# Side-chain changes in a minibinder against a putative oxidoreductase

The starting design was a 68-residue minibinder with two helices and three strands, and it could not be placed reliably on its target, a putative oxidoreductase from Mycobacteriales. All structures and binding outcomes described here were computed, not measured.

Target sequence: MVRPLEGRVAFITGAARGQGRAHAVRLAADGANVIAVDVCEQIASVPYPLGTVDDLAETAKLVEDTGARIVARQGDVRDRASLSAAVQAGVDEFGRLDIVVANAGIAPMQSGEDGWRDVIDVNLTGVYHTVEVAIPAMVDQGTGGSIVLISSAAGLAGIGSTDAGLLAMPPPNTGSSD

Starting design: SLSREDIAYLMKIGPSILIEVDPEGNLEVFIEASDGGKVVLATFRILPEESFRDKMEEHYKEVIRRLQ

The two are predicted to dock like this:
């Protein structure tokens, strides 16, 4: 039985837990090999637990349980070079890149300047970095690819980041009551 | 600085932006409507010396100009 994504390679940011893990495992179950990245560190402005190195290792185990392969790396979407290194490690291993899920994102409690700055750095600038490091591989391999931007602030990430262009946004998941 | 109307409009675009990259390096930026339809937001080509951020910043400025 040929799985829909057999032979494809997917790059997922924020993959250590939560929705990013779910995307990685689901794409792997559909036949894709995975390049997984997570900062694996707490961000001070974020009041809930972020992924850990152990969480990323668990994602890798779950991906391997599907029969797929995975390259998992600690990397920070705020640091373009760390993302580029992670993508390159995966492309070196798998020979291609077809799908990107720009899932890394935070929703701090809107607590002051640090929370605002971290949202912009992760949810906006980090998405630009994620797209920028992926496009060359897709073009160079001659097949192109698909990029999915998950974060609600990232819905605006294709828009330039200037002081005038920075946006405050409500958390993407506001719950049933708003 | 962006007006309150500009912010409200941009938030209506939603969280699921898709980018298709073809074999020649042309990009199509779109959203997927609830009925499965495609709403194209931008098309462009990234040249070797350009970044995606720079190209999307040009597009954003043009969209904002049209809304004013």

Each variant was made from the best design so far, called the parent sequence.

## The binder's helices and strands

The first variant, M11F+F44K+R53Q, changed helix 1, strand 3 and helix 2, none of which had assignable contacts. Predicted binding was weaker, and the changes were dropped. The placement remained uncertain, leaving no structural explanation.

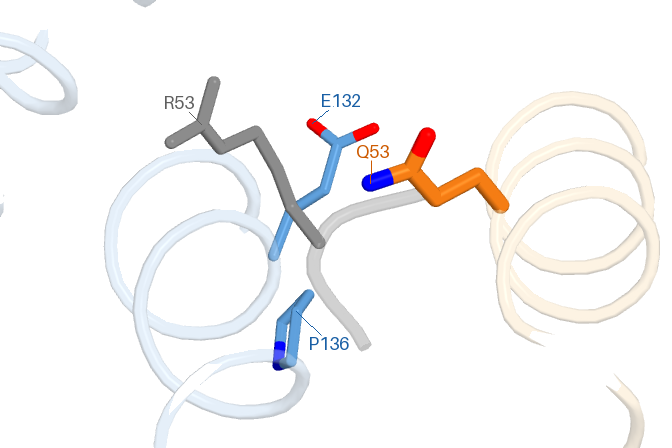
R53Q near target E132 and P136, with the old binder laid onto the new pose (old side chain gray, new orange, target residues blue). These views use one predicted model apiece and draw its polar contacts as dashes; the discussion ignores those that don't recur across predictions.

S16P replaced a strand 1 serine whose partners were likewise unknown. The calculation disfavored it. No dependable pose emerged, though proline lacks a backbone NH and may have suited the strand poorly.

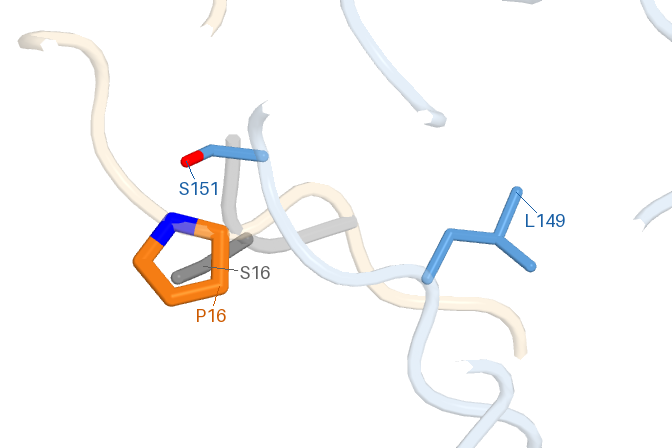
S16P with target L149 and S151.

A8L+R53Q+H59F changed one residue in helix 1 and two in helix 2 of the still unplaced binder. Predicted binding was stronger, and this became the parent sequence. The binder now had a defined pose, with L8 against target W116 and Q53 against target Y128, while F59 made no lasting contact. Leucine plausibly covered the tryptophan better than alanine could, but no change was tested alone.

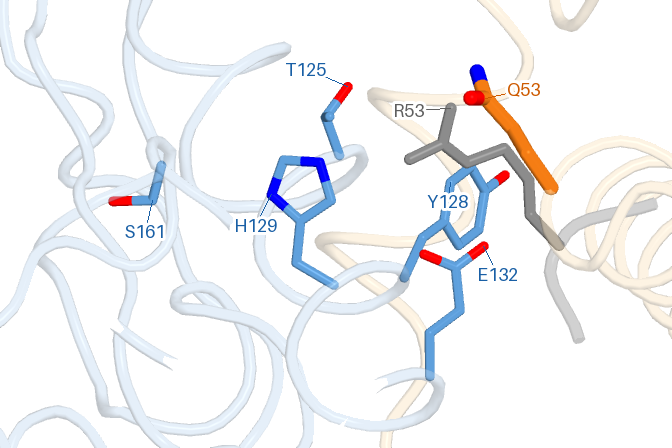
R53Q among target T125, Y128, H129 and E132.

F52R replaced a helix 2 phenylalanine that rested on target Y128, V131, E132 and I135. It was predicted to be very harmful. The defined pose was lost, probably because a charged side chain could not substitute for an aromatic ring on this largely nonpolar helix face.

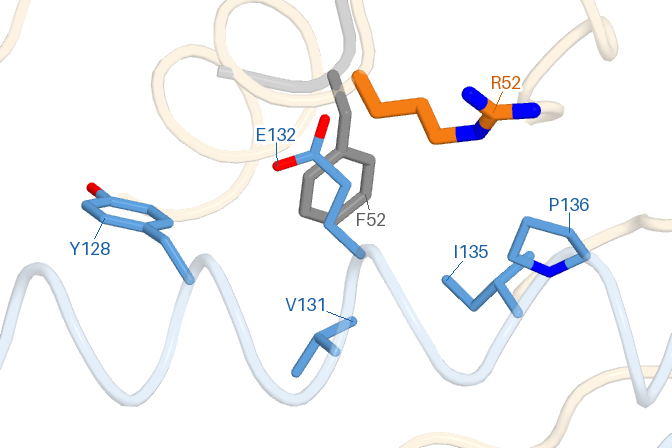
F52R with target Y128, V131, E132 and I135.

## Strand 1 and helix 1

I19M altered a strand 1 residue whose backbone was hydrogen-bonded to that of target I147. Predicted binding was essentially unchanged, so isoleucine stayed. In a shifted pose, methionine kept the bond and also leaned on I147, suggesting that the strand pairing could accommodate another hydrophobic side chain.

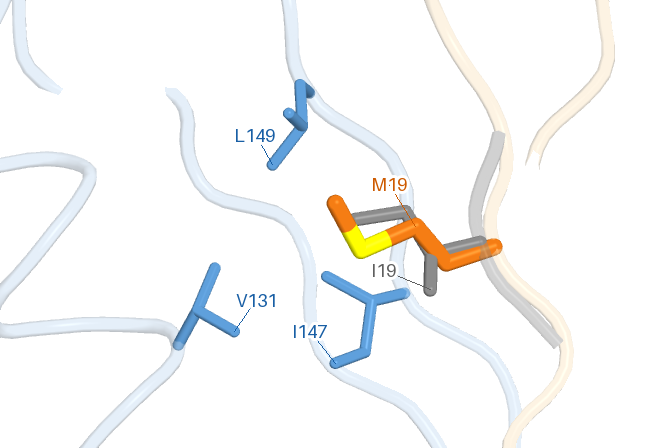
I19M beside target V131, I147 and L149.

M11F, now alone, replaced a helix 1 methionine that touched target V119 and hydrogen-bonded through its backbone to target S152 and A153. The change was computed to be favorable and was carried forward. F11 gave up those contacts and lay against target N123. Its rigid ring may have fitted the target helix better, although the contacts alone did not explain the gain.

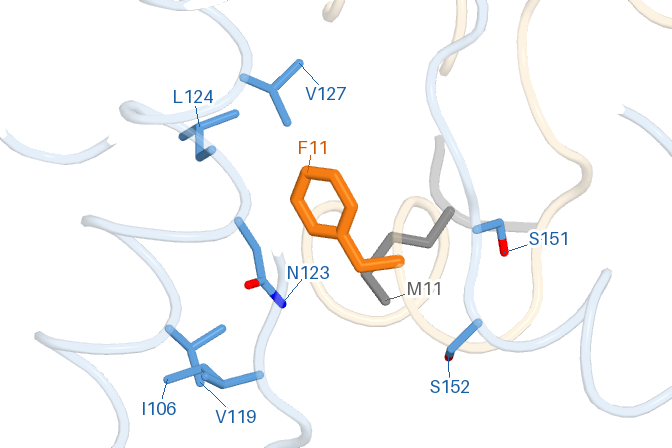
M11F with target V119, N123, L124 and S152.

V21A shortened a strand 1 valine that nestled against target M138 and I147 and paired with the backbone of target G145. Predicted binding was much weaker. The binder could no longer be placed with confidence. Valine's branched side chain probably both filled a hydrophobic patch and favored the extended backbone needed for pairing.

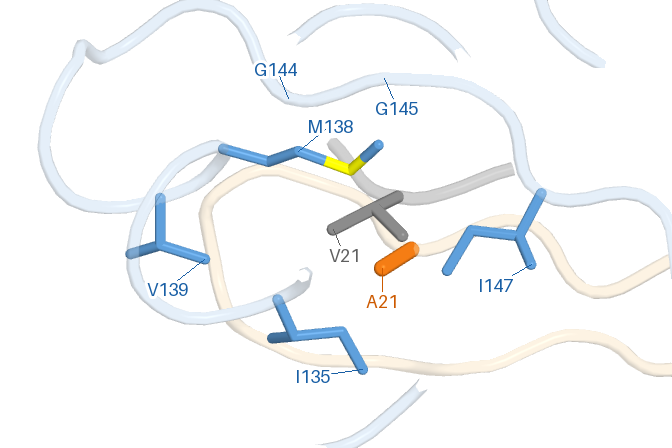
V21A laid onto the earlier pose, near target I135, M138, G145 and I147.

E20A trimmed the neighboring glutamate, which lay against target S146 and hydrogen-bonded to it. The calculation strongly disfavored this variant. With no reliable pose to inspect, the cause was uncertain, but an acidic or at least polar group may have mattered at this strand edge.

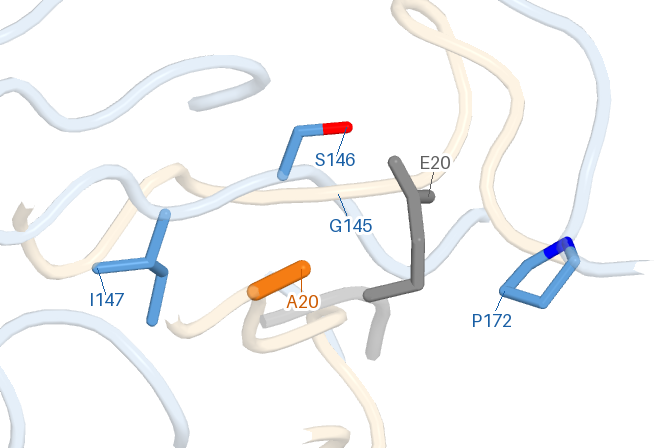
E20A laid onto the earlier pose, near target G145, S146 and I147.

## Strand 3, strand 1 and their surroundings

L41K put a charge in place of a strand 3 leucine that had no persistent target contact. It was predicted to strengthen binding greatly and joined the parent sequence. K41 did not engage the target either, but the pose shifted: binder V21 settled against target G145, and binder Y60 left target L124. The effect was presumably indirect, and the contacts did not account for its size.

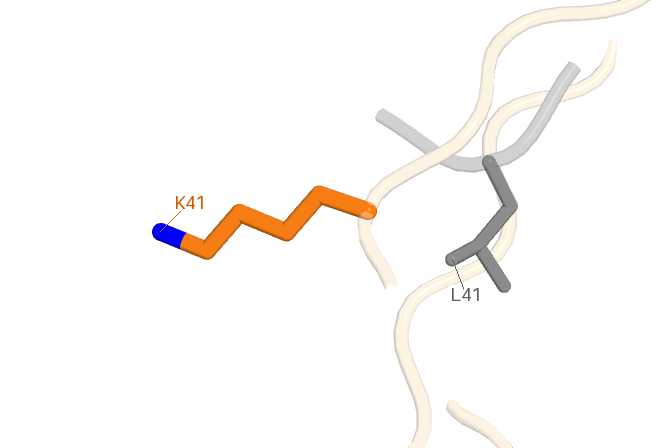
L41K, with the old binder laid onto the new pose and no target residue close enough to draw.

R4E+L18I+E20D spanned helix 1 and strand 1. R4 had formed a salt bridge with target E113 and rested on W116, L18 had grazed target S146 through V148, and E20 had bonded to target S146. The set was predicted to be harmless but no better, and was not kept. E4 lost the salt bridge but stayed on target W116 and hydrogen-bonded to it, perhaps in compensation. I18 and D20 only brushed the target, and binder I19 left target V131. Given the alanine result, position 20 seemed to depend more on its acidic character than on that particular hydrogen bond.

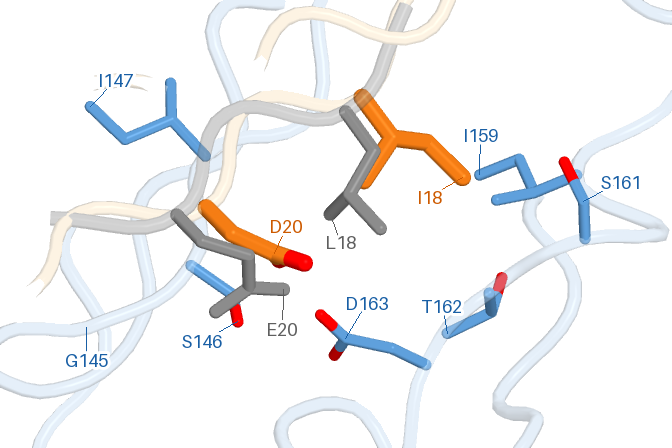
L18I and E20D with target G145, S146 and I147.

I17V+I19L+Q53E changed two isoleucines that paired with the backbone of target L149 and I147, respectively, and a glutamine lying on target Y128. Both isoleucines also touched L149, and I19 reached target V131. The result was computed to be neutral, and the parent sequence stood. Despite a shifted pose, both backbone bonds survived, L19 lay against target V131 and I147, and E53 stayed on Y128. These similar side chains apparently did the same jobs.

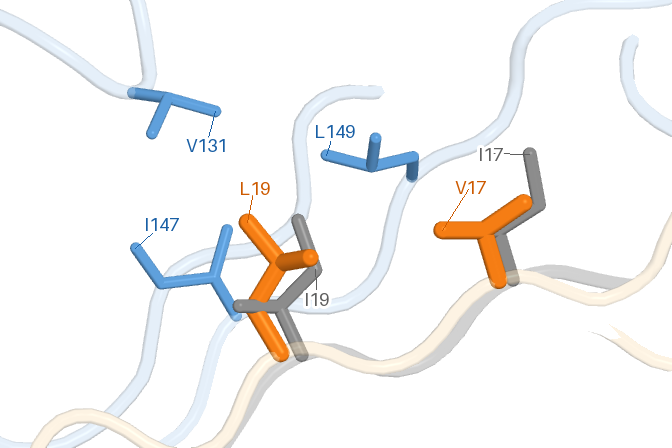
I19L and I17V beside target V131, I147 and L149.

I17L+V21T+E24Y ran from strand 1 into the following loop. I17 had paired with target L149, V21 had sat among target I135, M138, G144, G145 and I147, and E24 had skimmed target V139. The combination was computed to be highly unfavorable. L17 kept its contacts, but T21 retained only the backbone bond to G145, and Y24 found no steady partner. As the pose moved, binder L18 met target V148 and binder E20 lost its bond to target S146. A hydroxyl in the hydrophobic patch was a likely cause, consistent with V21A, though it was not isolated.

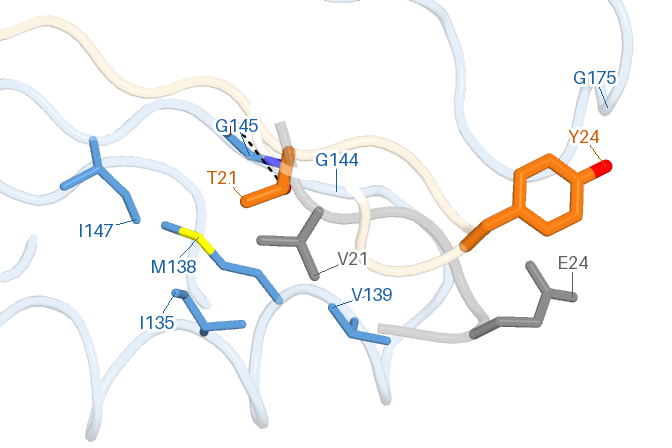
V21T and E24Y with target I135, M138, V139 and I147.

S16T added a methyl group to a strand 1 serine with no stable target contact. Predicted binding hardly moved, and serine was retained. In a shifted pose, T16 hydrogen-bonded to the backbone of target G155 and touched target I159, contacts that apparently added little overall.

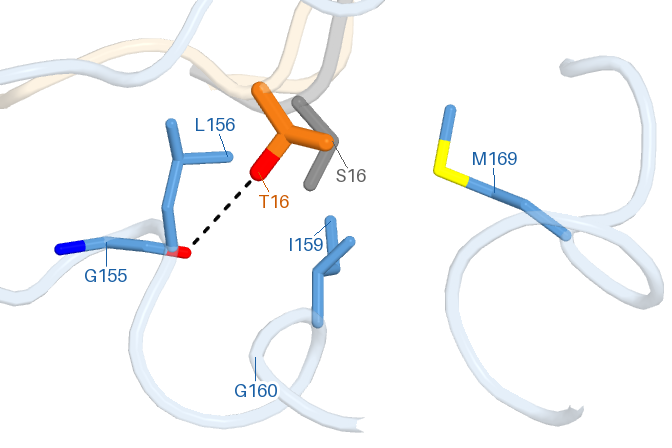
S16T near target G155, L156 and I159.

## The helical faces

F11R+I13F+E20I replaced the ring lying on target V119 and N123, a helix 1 isoleucine without a steady partner, and the glutamate bonded to target S146. It was predicted to weaken binding sharply. R11 made no lasting contact, and I20 only grazed the target. The binder shifted, bringing F13 against target H23, L27, V101 and V148 and its own Y9 to target D30. Meanwhile, binder R4 and I7 left target W116, and the salt bridge to target E113 broke. The new contacts seemingly could not repay the loss of helix 1's original seat, but no single change could be blamed.

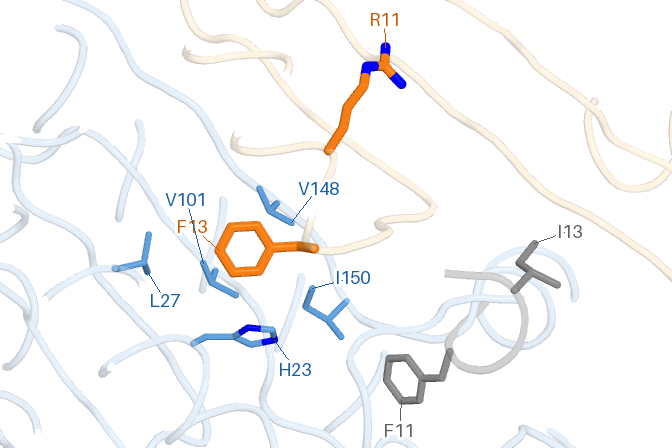
F11R and I13F, with the old binder laid onto the new pose, near target H23, L27, V101 and V148.

L8Y+I19D+F52V changed three hydrophobic contacts: L8 on target W116, I19 on target V131 and L149, and F52 on target Y128, V131 and E132. Predicted binding was far weaker. No trustworthy pose remained. Burying a charge at position 19 or shrinking position 52 could each have been costly, as could the bulkier tyrosine at position 8.

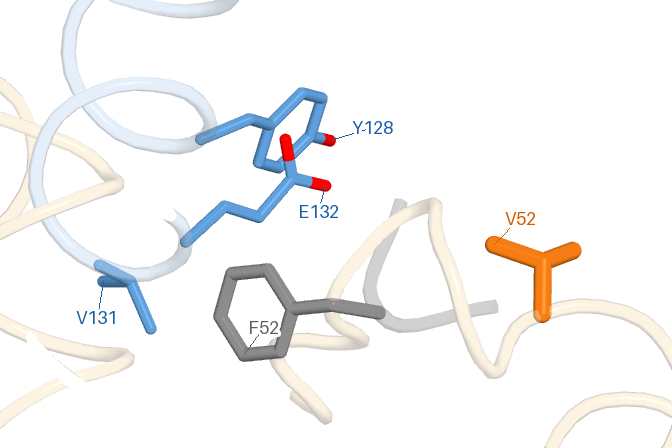
F52V laid onto the earlier pose, with target Y128, V131 and E132.

Q53R restored the original arginine where glutamine rested on target Y128. The calculation showed no clear preference, so glutamine stayed. R53 kept that contact, hydrogen-bonded to target H129 and formed a salt bridge with target E132. It also approached the positive charge of target R80, and binder F52 lost contact with E132, which may have offset the gains.

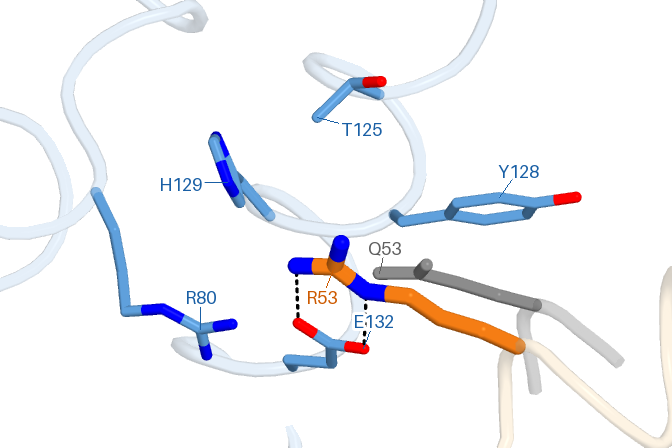
Q53R among target R80, Y128, H129 and E132.

## The whole interface

The best design was A8L+M11F+L41K+R53Q+H59F. Its predicted binding was far stronger than that of the starting design, and its interface was modelled with confidence.

Final design: SLSREDILYLFKIGPSILIEVDPEGNLEVFIEASDGGKVVKATFRILPEESFQDKMEEFYKEVIRRLQ

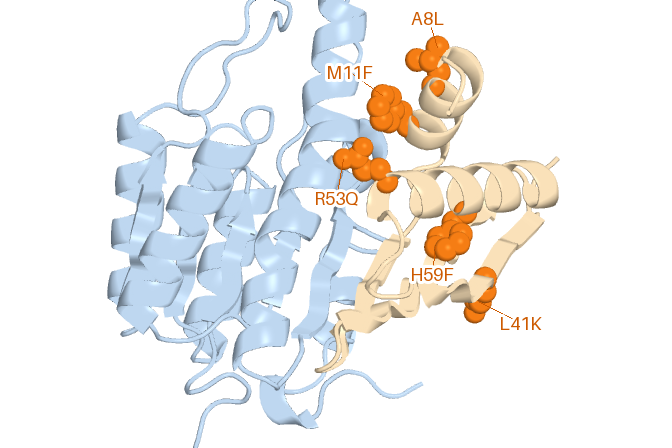
The final complex, with the target pale blue, the binder pale orange and side chains that differ from the start as orange spheres.

The predictions favored a binder that paired its strand 1 with target G145, I147 and L149. Binder positions 17 and 19 accepted several hydrophobic side chains, position 20 did best with an acidic one, and position 21 with valine, set against target I135 and M138.

On helix 1, the favored arrangement put nonpolar I7 and L8 on target W116 and an aromatic F11 on target V119 and N123. On helix 2, it put aromatic F52 against target Y128 and V131, while position 53 tolerated glutamine, glutamate or arginine. Away from the interface, lysine was strongly preferred to leucine at binder position 41.

The calculations argued against proline at binder position 16, alanine at 20 or 21, and arginine at 52. Less directly, from combined changes, they disfavored charge at 11 or 19 and a polar side chain at 21. Extra hydrogen bonds or salt bridges at positions 16 and 53 brought no predicted benefit.